User: A phenylalanine juts from a helix at this site, with aliphatic side chains and aspartates nearby. The target is a polymerase beta domain protein from candidate phyla bacteria.

Target sequence: MTPTQVKELEKKVKEAVESDPDGKNISRIYLFGSFLHGDPKPDSDVDLLFESNKTFSLFQIVDIQDNLSRQLGRKVDLIPKDSLDKYIKDDVLSEAKKIYDNG

Starting minibinder: MEIEFKGEKHTLVRDDDISEATLRKNVGKIVVIPSNPKDVIKVVLYATDKGTLKAAAKDEKGEKVARQAARIFGLKYKYSPELKKYLQ

The two are predicted to dock like this:
């Protein structure tokens, strides 16, 4: 991704989180996967990890995911950072880019 | 919380309580996710000892929830319409 594309992504994510009823409980969001590596296809999904102040239900996660998808114009896959398998987690976190931080 | 539904026992898991531990404890049993007004069963989950999460859902949103549960918990997702009999 170019620096301009990253900044536009960050702006849209911030707007989506701030407009979401549960957005105040989201502390950080990270971009990872193919979209990060600068070779996304036109319809590539956006892979995001999140950290939160409280445990979200699966319905809440899907609601936030759908809101992000609408704002980004792409399918978003939103995953709790703490849910990653240990071996995948280390690789993902070493490459992940923080794009939202509420504190 | 357990209910008996159509002659079988089911563990009700509220939207904000489902976890890998709940699914692992109930392998081979039917786990349900009720709606957010209580008592309407929106999603049915069945975890196997082979790491598959079979599921059925009342609507497209419930199916997204089931798929995301499988992804979050590292299970292989399989939509299983035979579980629809436990919805409602």
């Amino acid at each position: 991704m170019t620096p301009t594309q990253v900044k536009e992504l960050e702006k849209k994510v911030k707007e989506a989180v701030e407009s979401d009823p549960d957005g105040k409980n989201i502390s950080r969001i990270y971009l990872f996967g193919s979209f990060l590596h600068g070779d996304p296809k036109p319809d590539s999904d956006v892979d995001l990890l999140f950290e939160s102040n409280k445990t979200f239900s699966l319905f809440q996660i899907v609601d936030i995911q759908d809101n992000l998808s609408r704002q980004l114009g792409r399918k978003v896959d939103l995953i709790p950072k703490d849910s990653l398998d240990k071996y995948i987690k280390d690789d993902v976190l070493s490459e992940a880019k923080k794009i939202y931080d509420n504190g | 919380m357990e209910i008996e539904f159509k002659g079988e026992k089911h563990t009700l898991v509220r939207d904000d309580d489902i976890s890998e531990a709940t699914l692992r404890k109930n392998v081979g049993k039917i786990v349900v996710i009720p709606s957010n007004p209580k008592d309407v069963i929106k999603v049915v989950l069945y975890a196997t000892d082979k790491g598959t999460l079979k599921a059925a859902a009342k609507d497209e949103k419930g199916e997204k929830v089931a798929r995301q549960a499988a992804r979050i918990f590292g299970l292989k997702y399989k939509y299983s319409p035979e579980l629809k009999k436990y919805l409602q």

Model: That is the target's Phe59. Every structure and binding outcome here is a computed prediction, not a measurement.

User: On the binder's second helix, Gln68 hydrogen-bonds to the backbone of target Leu78. Does the Gln68→Leu variant retain less affinity than the start?

Model: No, it is predicted to hold more and becomes the baseline. Leu68 rests against target Leu58 and Ile61, so nonpolar contact probably repays the lost bond.

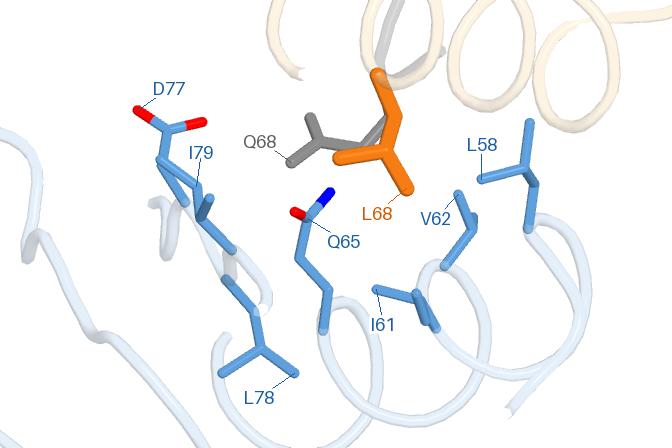
Gln68→Leu near target Leu58, Ile61 and Leu78, with the old side chain gray, the new orange and target residues blue. Throughout, dashed lines are the polar contacts of just the one model drawn; the text follows the consensus of the predictions, so the two can differ.

User: Binder Lys61 touches target Phe59 and pairs with Asp63; binder Ile72 touches target Pro80 and Ser83. Judge Lys61→Gln + Ile72→Arg: does binding drop?

Model: Yes, predicted binding drops sharply. Gln61 trades the salt bridge for a hydrogen bond, and Arg72 loses target Pro80. Either loss could be responsible.

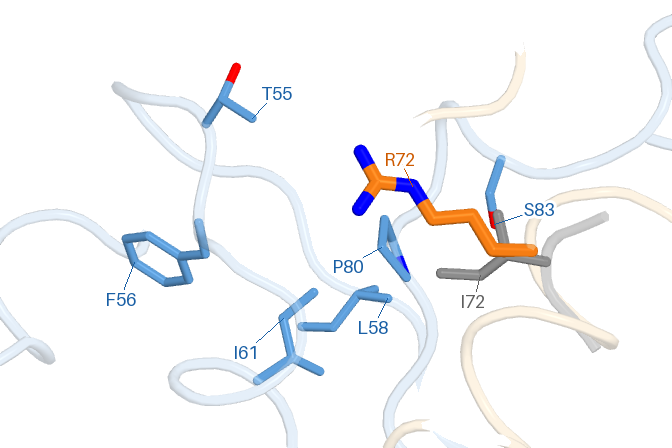
Ile72→Arg beside target Pro80 and Ser83.

User: Ser35, in a binder loop, has no steady target contact. Does Ser35→Glu leave binding unchanged?

Model: Yes, about unchanged in the model. Glu35 finds no lasting partner either, and serine stays.

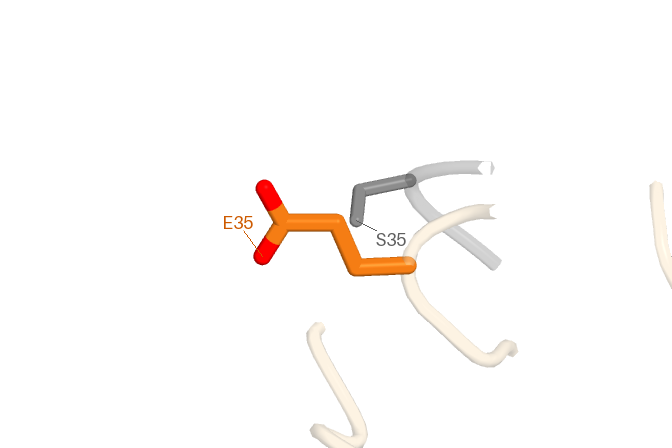
Ser35→Glu, with no target residue close enough to draw.

User: Binder Ser19 is another unengaged loop residue. Does Ser19→Thr retain less affinity than the baseline?

Model: No, predicted affinity is similar. Threonine also stays off the target and is not kept.

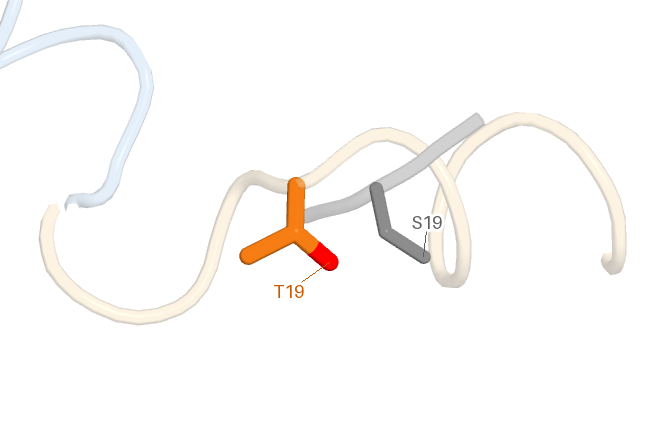
Ser19→Thr, with no target residue nearby.

User: Binder Lys42, on a strand, touches target Phe59; helical binder Lys64 touches target Val62 and pairs with Asp66. Judge Lys42→Tyr + Lys64→Arg: does binding drop?

Model: No, computed binding holds steady. Both replacements preserve those contacts, which may explain the tie. Neither is adopted.

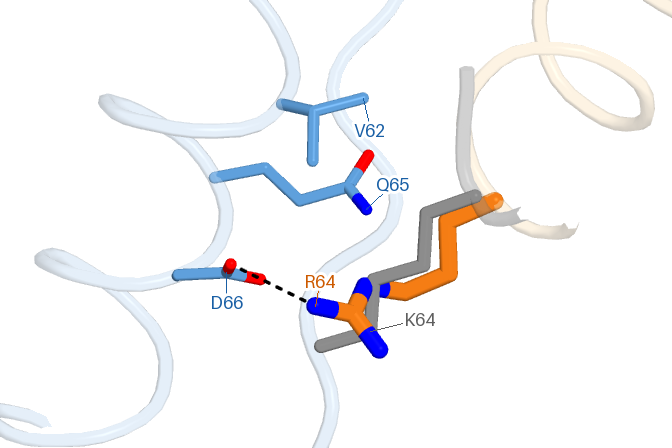
Lys64→Arg beside target Val62, Gln65 and Asp66.

User: The binder's loop residue Ile18 leans on target Leu58. Does Ile18→Leu leave binding unchanged?

Model: Yes, essentially unchanged as modelled. Leucine, similarly sized and nonpolar, makes the same contact. Isoleucine stays.

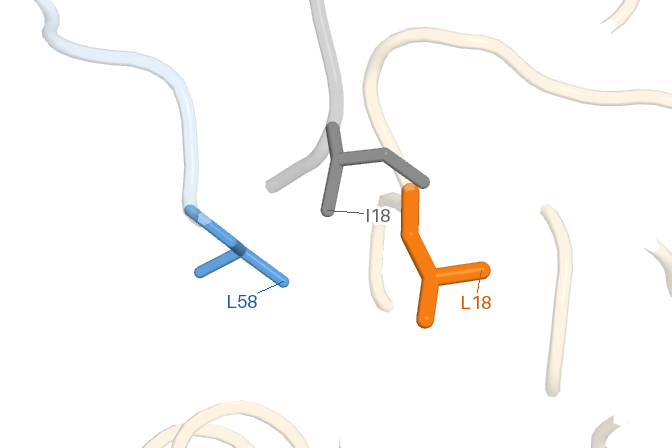
Ile18→Leu beside target Leu58.

User: Binder Leu68 lies against target Leu58 and Ile61. Does Leu68→Lys retain less affinity?

Model: No, it is expected to retain about the same. Lysine touches target Ile61 and Val62, hydrogen-bonds to Gln65 and the Leu78 backbone, and pairs with Asp77. These polar bonds plausibly offset the lost Leu58 contact. The baseline keeps leucine.

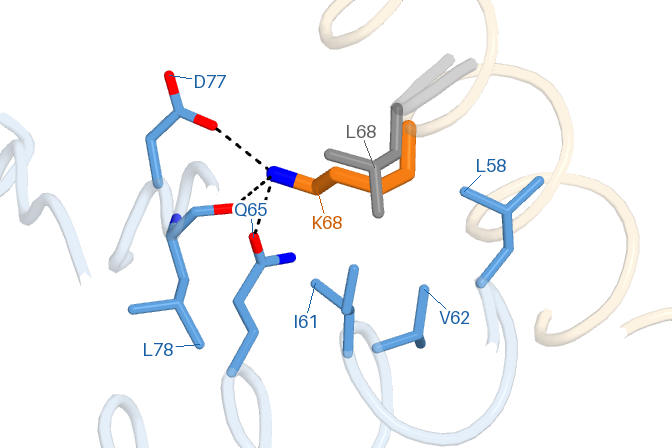
Leu68→Lys among target Ile61, Gln65, Asp77 and Leu78.

User: On a binder strand, Ile33 touches target Phe59, while binder Ser35 has no steady partner. Judge Ile33→Ala + Ser35→Glu: does binding drop?

Model: No, predicted binding climbs, and both swaps join the baseline. Ala33 lets go of target Phe59 and Glu35 settles against it, despite the like charge of target Asp63 nearby. Glu35 alone was neutral, so alanine may help by itself or by making room for it.

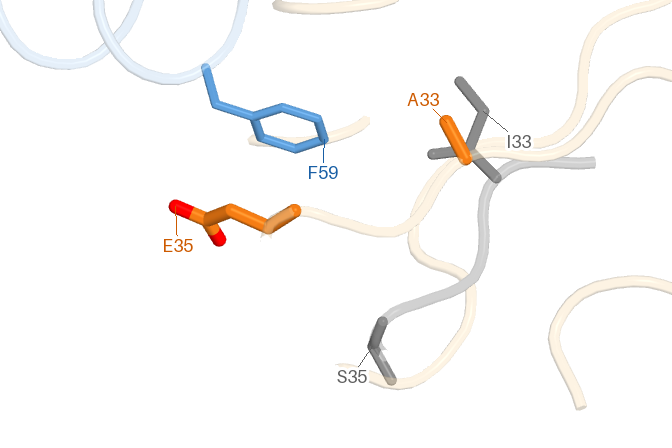
Ile33→Ala + Ser35→Glu near target Phe59, with the old binder laid onto the new pose.

User: Binder Lys64 meets target Val62 and Asp66, and binder Ile72 meets target Pro80 and Ser83. Does Lys64→Phe + Ile72→Asn leave binding unchanged?

Model: No, predicted binding goes down steeply. The variant cannot be placed reliably, so its contacts are unknown. Removing a salt bridge, a nonpolar contact or both could be the cause.

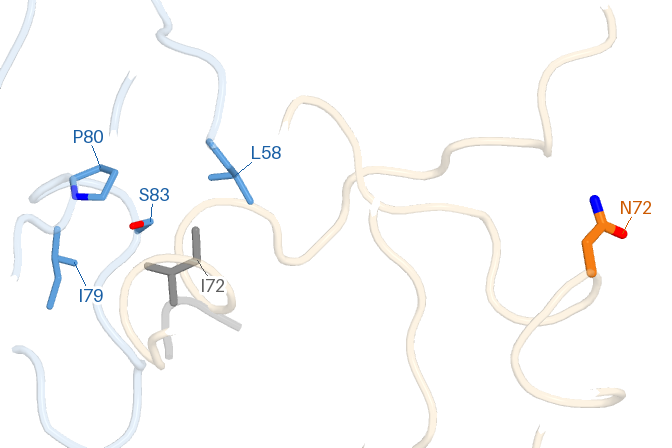
Ile72→Asn near target Ile79, Pro80 and Ser83, with the variant laid onto the earlier pose.

User: Binder Ser19 still lacks a steady contact. On this baseline, does Ser19→Thr retain less affinity?

Model: No, computed affinity is again about the same. Threonine engages nothing and is set aside.

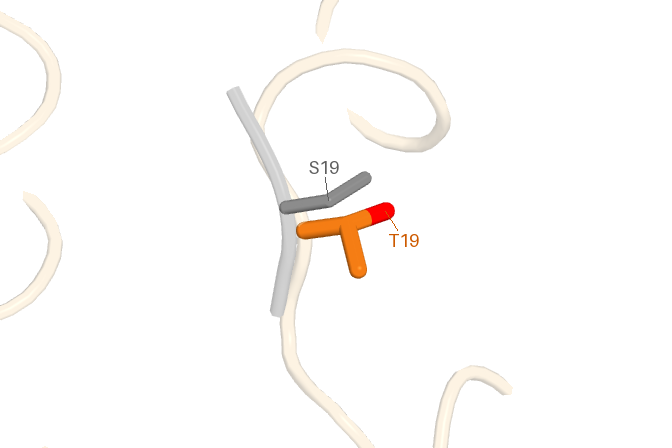
Ser19→Thr, with no target residue in drawing range.

User: Glu20, on the binder's first helix, has no stable target contact. Judge Glu20→Val: does binding drop?

Model: No, it climbs in the prediction, and Val20 is carried forward. Valine touches target Ser83, whose backbone gains a hydrogen bond from binder Arg24. Binder Ile18 adds contact with target Phe59 and a backbone-to-backbone hydrogen bond with target Leu58. This whole stretch seems to seat more closely.

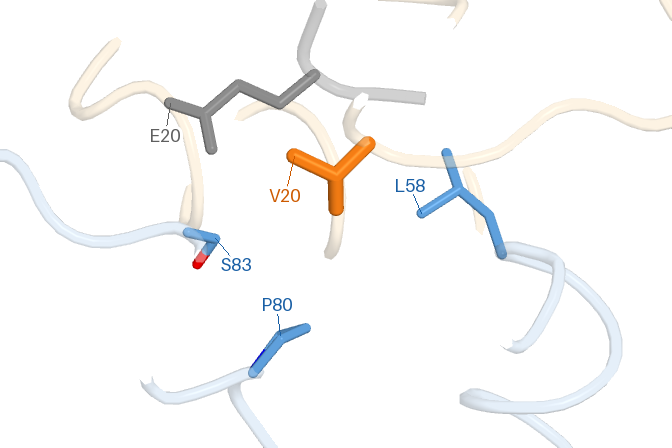
Glu20→Val near target Leu58, Pro80 and Ser83, with the old binder laid onto the new pose.

User: Binder Lys58 sits in a loop without a steady target partner. Does Lys58→Leu leave binding unchanged?

Model: No, modelled binding goes far down. Leucine has no partner either, and the small contact shifts elsewhere do not explain the loss.

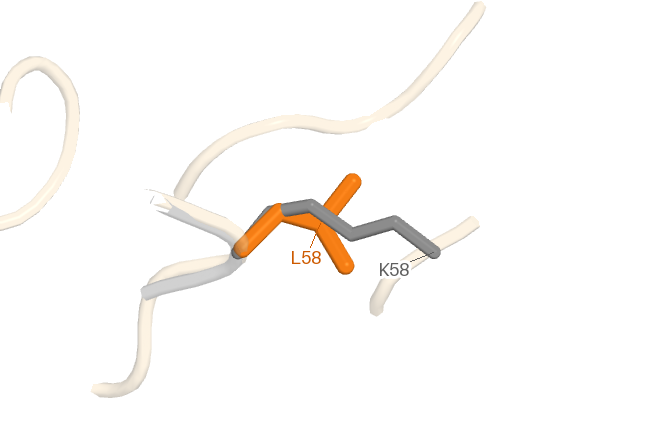
Lys58→Leu, with no target residue close by.

User: Binder Glu35 lies on target Phe59, near Asp63. Does Glu35→Tyr retain less affinity?

Model: Yes, much less is predicted. The like-charge pairing disappears, but tyrosine makes no steady contact, and target Phe59 loses binder Lys42 while gaining binder Ala33. The bulky ring may disturb packing there.

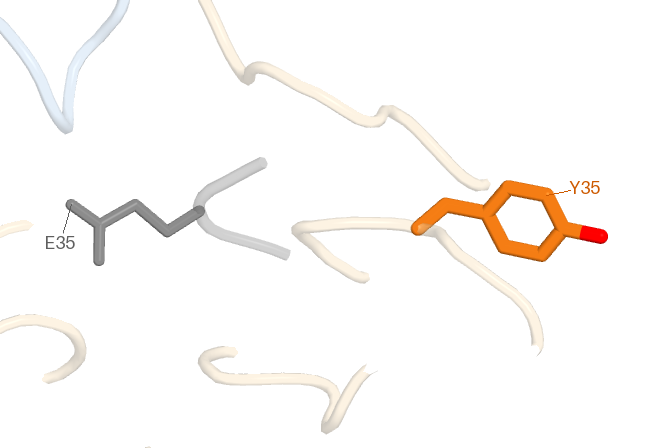
Glu35→Tyr, with the old binder laid onto the new pose and no target residue near enough to draw.

User: Binder Ile18 touches target Leu58 and Phe59 and bonds to the Leu58 backbone. Judge Ile18→Arg: does binding drop?

Model: Yes, computed binding drops. Arginine keeps the backbone bond but lies against target Ser57 and Phe59, and binder Val20 loses target Ser83. Giving up nonpolar contact with target Leu58 probably contributes.

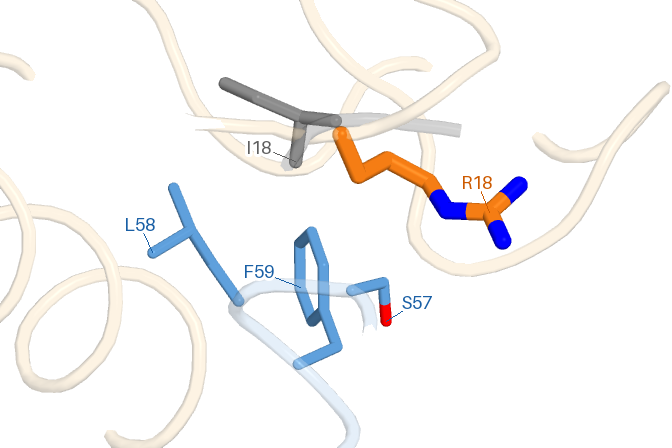
Ile18→Arg beside target Ser57, Leu58 and Phe59.

User: Binder Lys61 lies across target Phe59 and Val62 and pairs with Asp63. Does Lys61→Asn leave binding unchanged?

Model: No, predicted binding falls a long way. Asparagine hardly reaches those residues, and being short and neutral likely costs it both packing and charge pairing.

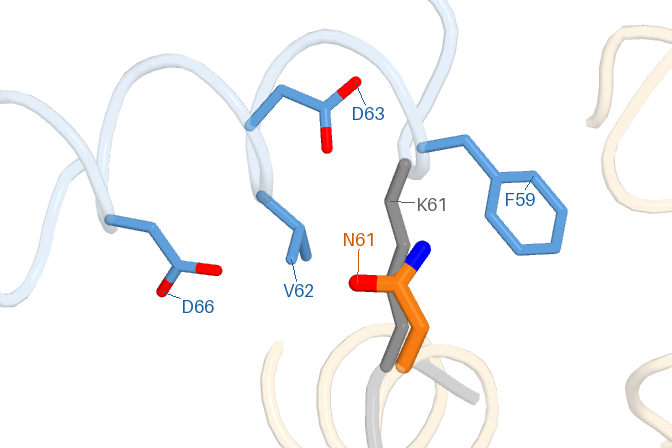
Lys61→Asn near target Phe59, Val62, Asp63 and Asp66.

User: Binder Ile18 covers target Leu58 and Phe59. Does Ile18→Gln retain less affinity?

Model: Yes, it is predicted to retain less. Like arginine, glutamine keeps the backbone bond but shifts its packing from target Leu58 to Ser57, suggesting that this position prefers an aliphatic side chain.

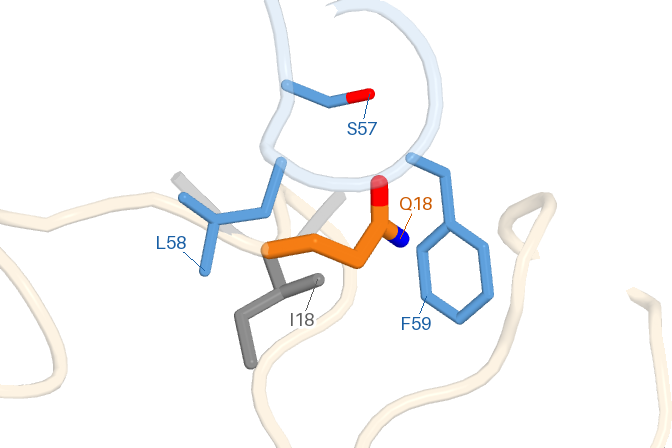
Ile18→Gln beside target Ser57, Leu58 and Phe59.

User: Binder Lys61 combines contact with target Phe59 and Val62 with its Asp63 salt bridge. Judge Lys61→Phe: does binding drop?

Model: Yes, modelled binding drops heavily. The ring touches the same residues but cannot form the salt bridge. Every variant lacking this positive charge fares badly, so packing alone seems insufficient.

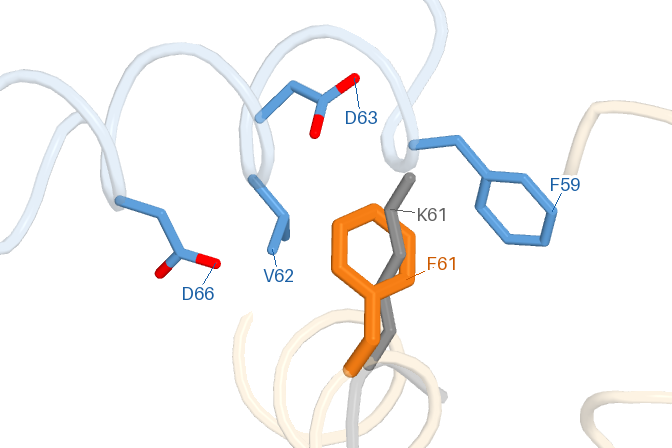
Lys61→Phe near target Phe59, Val62, Asp63 and Asp66.

User: Which design comes out best overall?

Model: The one carrying Glu20→Val + Ile33→Ala + Ser35→Glu + Gln68→Leu. It is predicted to bind far better than the start, with a confidently modelled interface.

Its sequence: MEIEFKGEKHTLVRDDDISVATLRKNVGKIVVAPENPKDVIKVVLYATDKGTLKAAAKDEKGEKVARLAARIFGLKYKYSPELKKYLQ

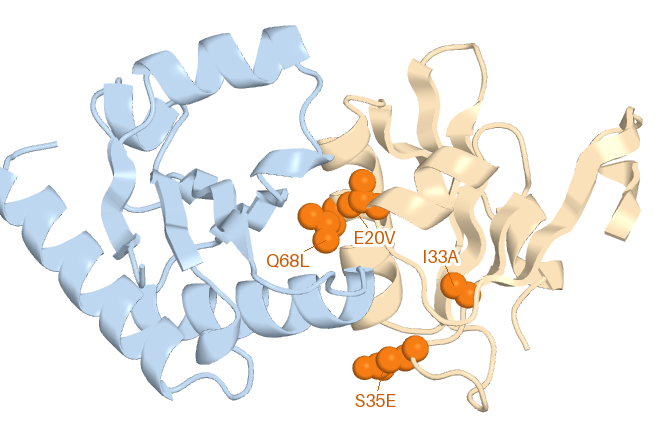
The final complex, with the target pale blue, the binder pale orange and side chains that differ from the start as orange spheres.

User: What does this target want from a binder?

Model: The predictions favor nonpolar cover over target Leu58, Phe59 and Val62, supplied by binder Ile18, Val43 and Val65, with leucine an equal at position 18. Binder Ile72 extends that cover to target Ile79 and Pro80, and binder Val20 reaches target Ser83. Binder position 68, over target Ile61, takes leucine or lysine. Beside target Phe59, the binder does well with a small Ala33 together with Glu35.

Around this patch, they favor long, positive side chains: binder Lys61 for target Asp63, lysine or arginine at binder position 64 for target Asp66, and binder Arg71 for target Asp47 and Asp77. The case is strongest for Lys61, while the roles of Val43, Val65 and Arg71 rest on modelled contacts alone.

On the binder, the predictions argue against a neutral residue at 61, polar side chains at 18, tyrosine at 35 and, for unclear reasons, leucine at 58. Polar residues at 72 and phenylalanine at 64 are also suspect, though each appears only alongside another swap.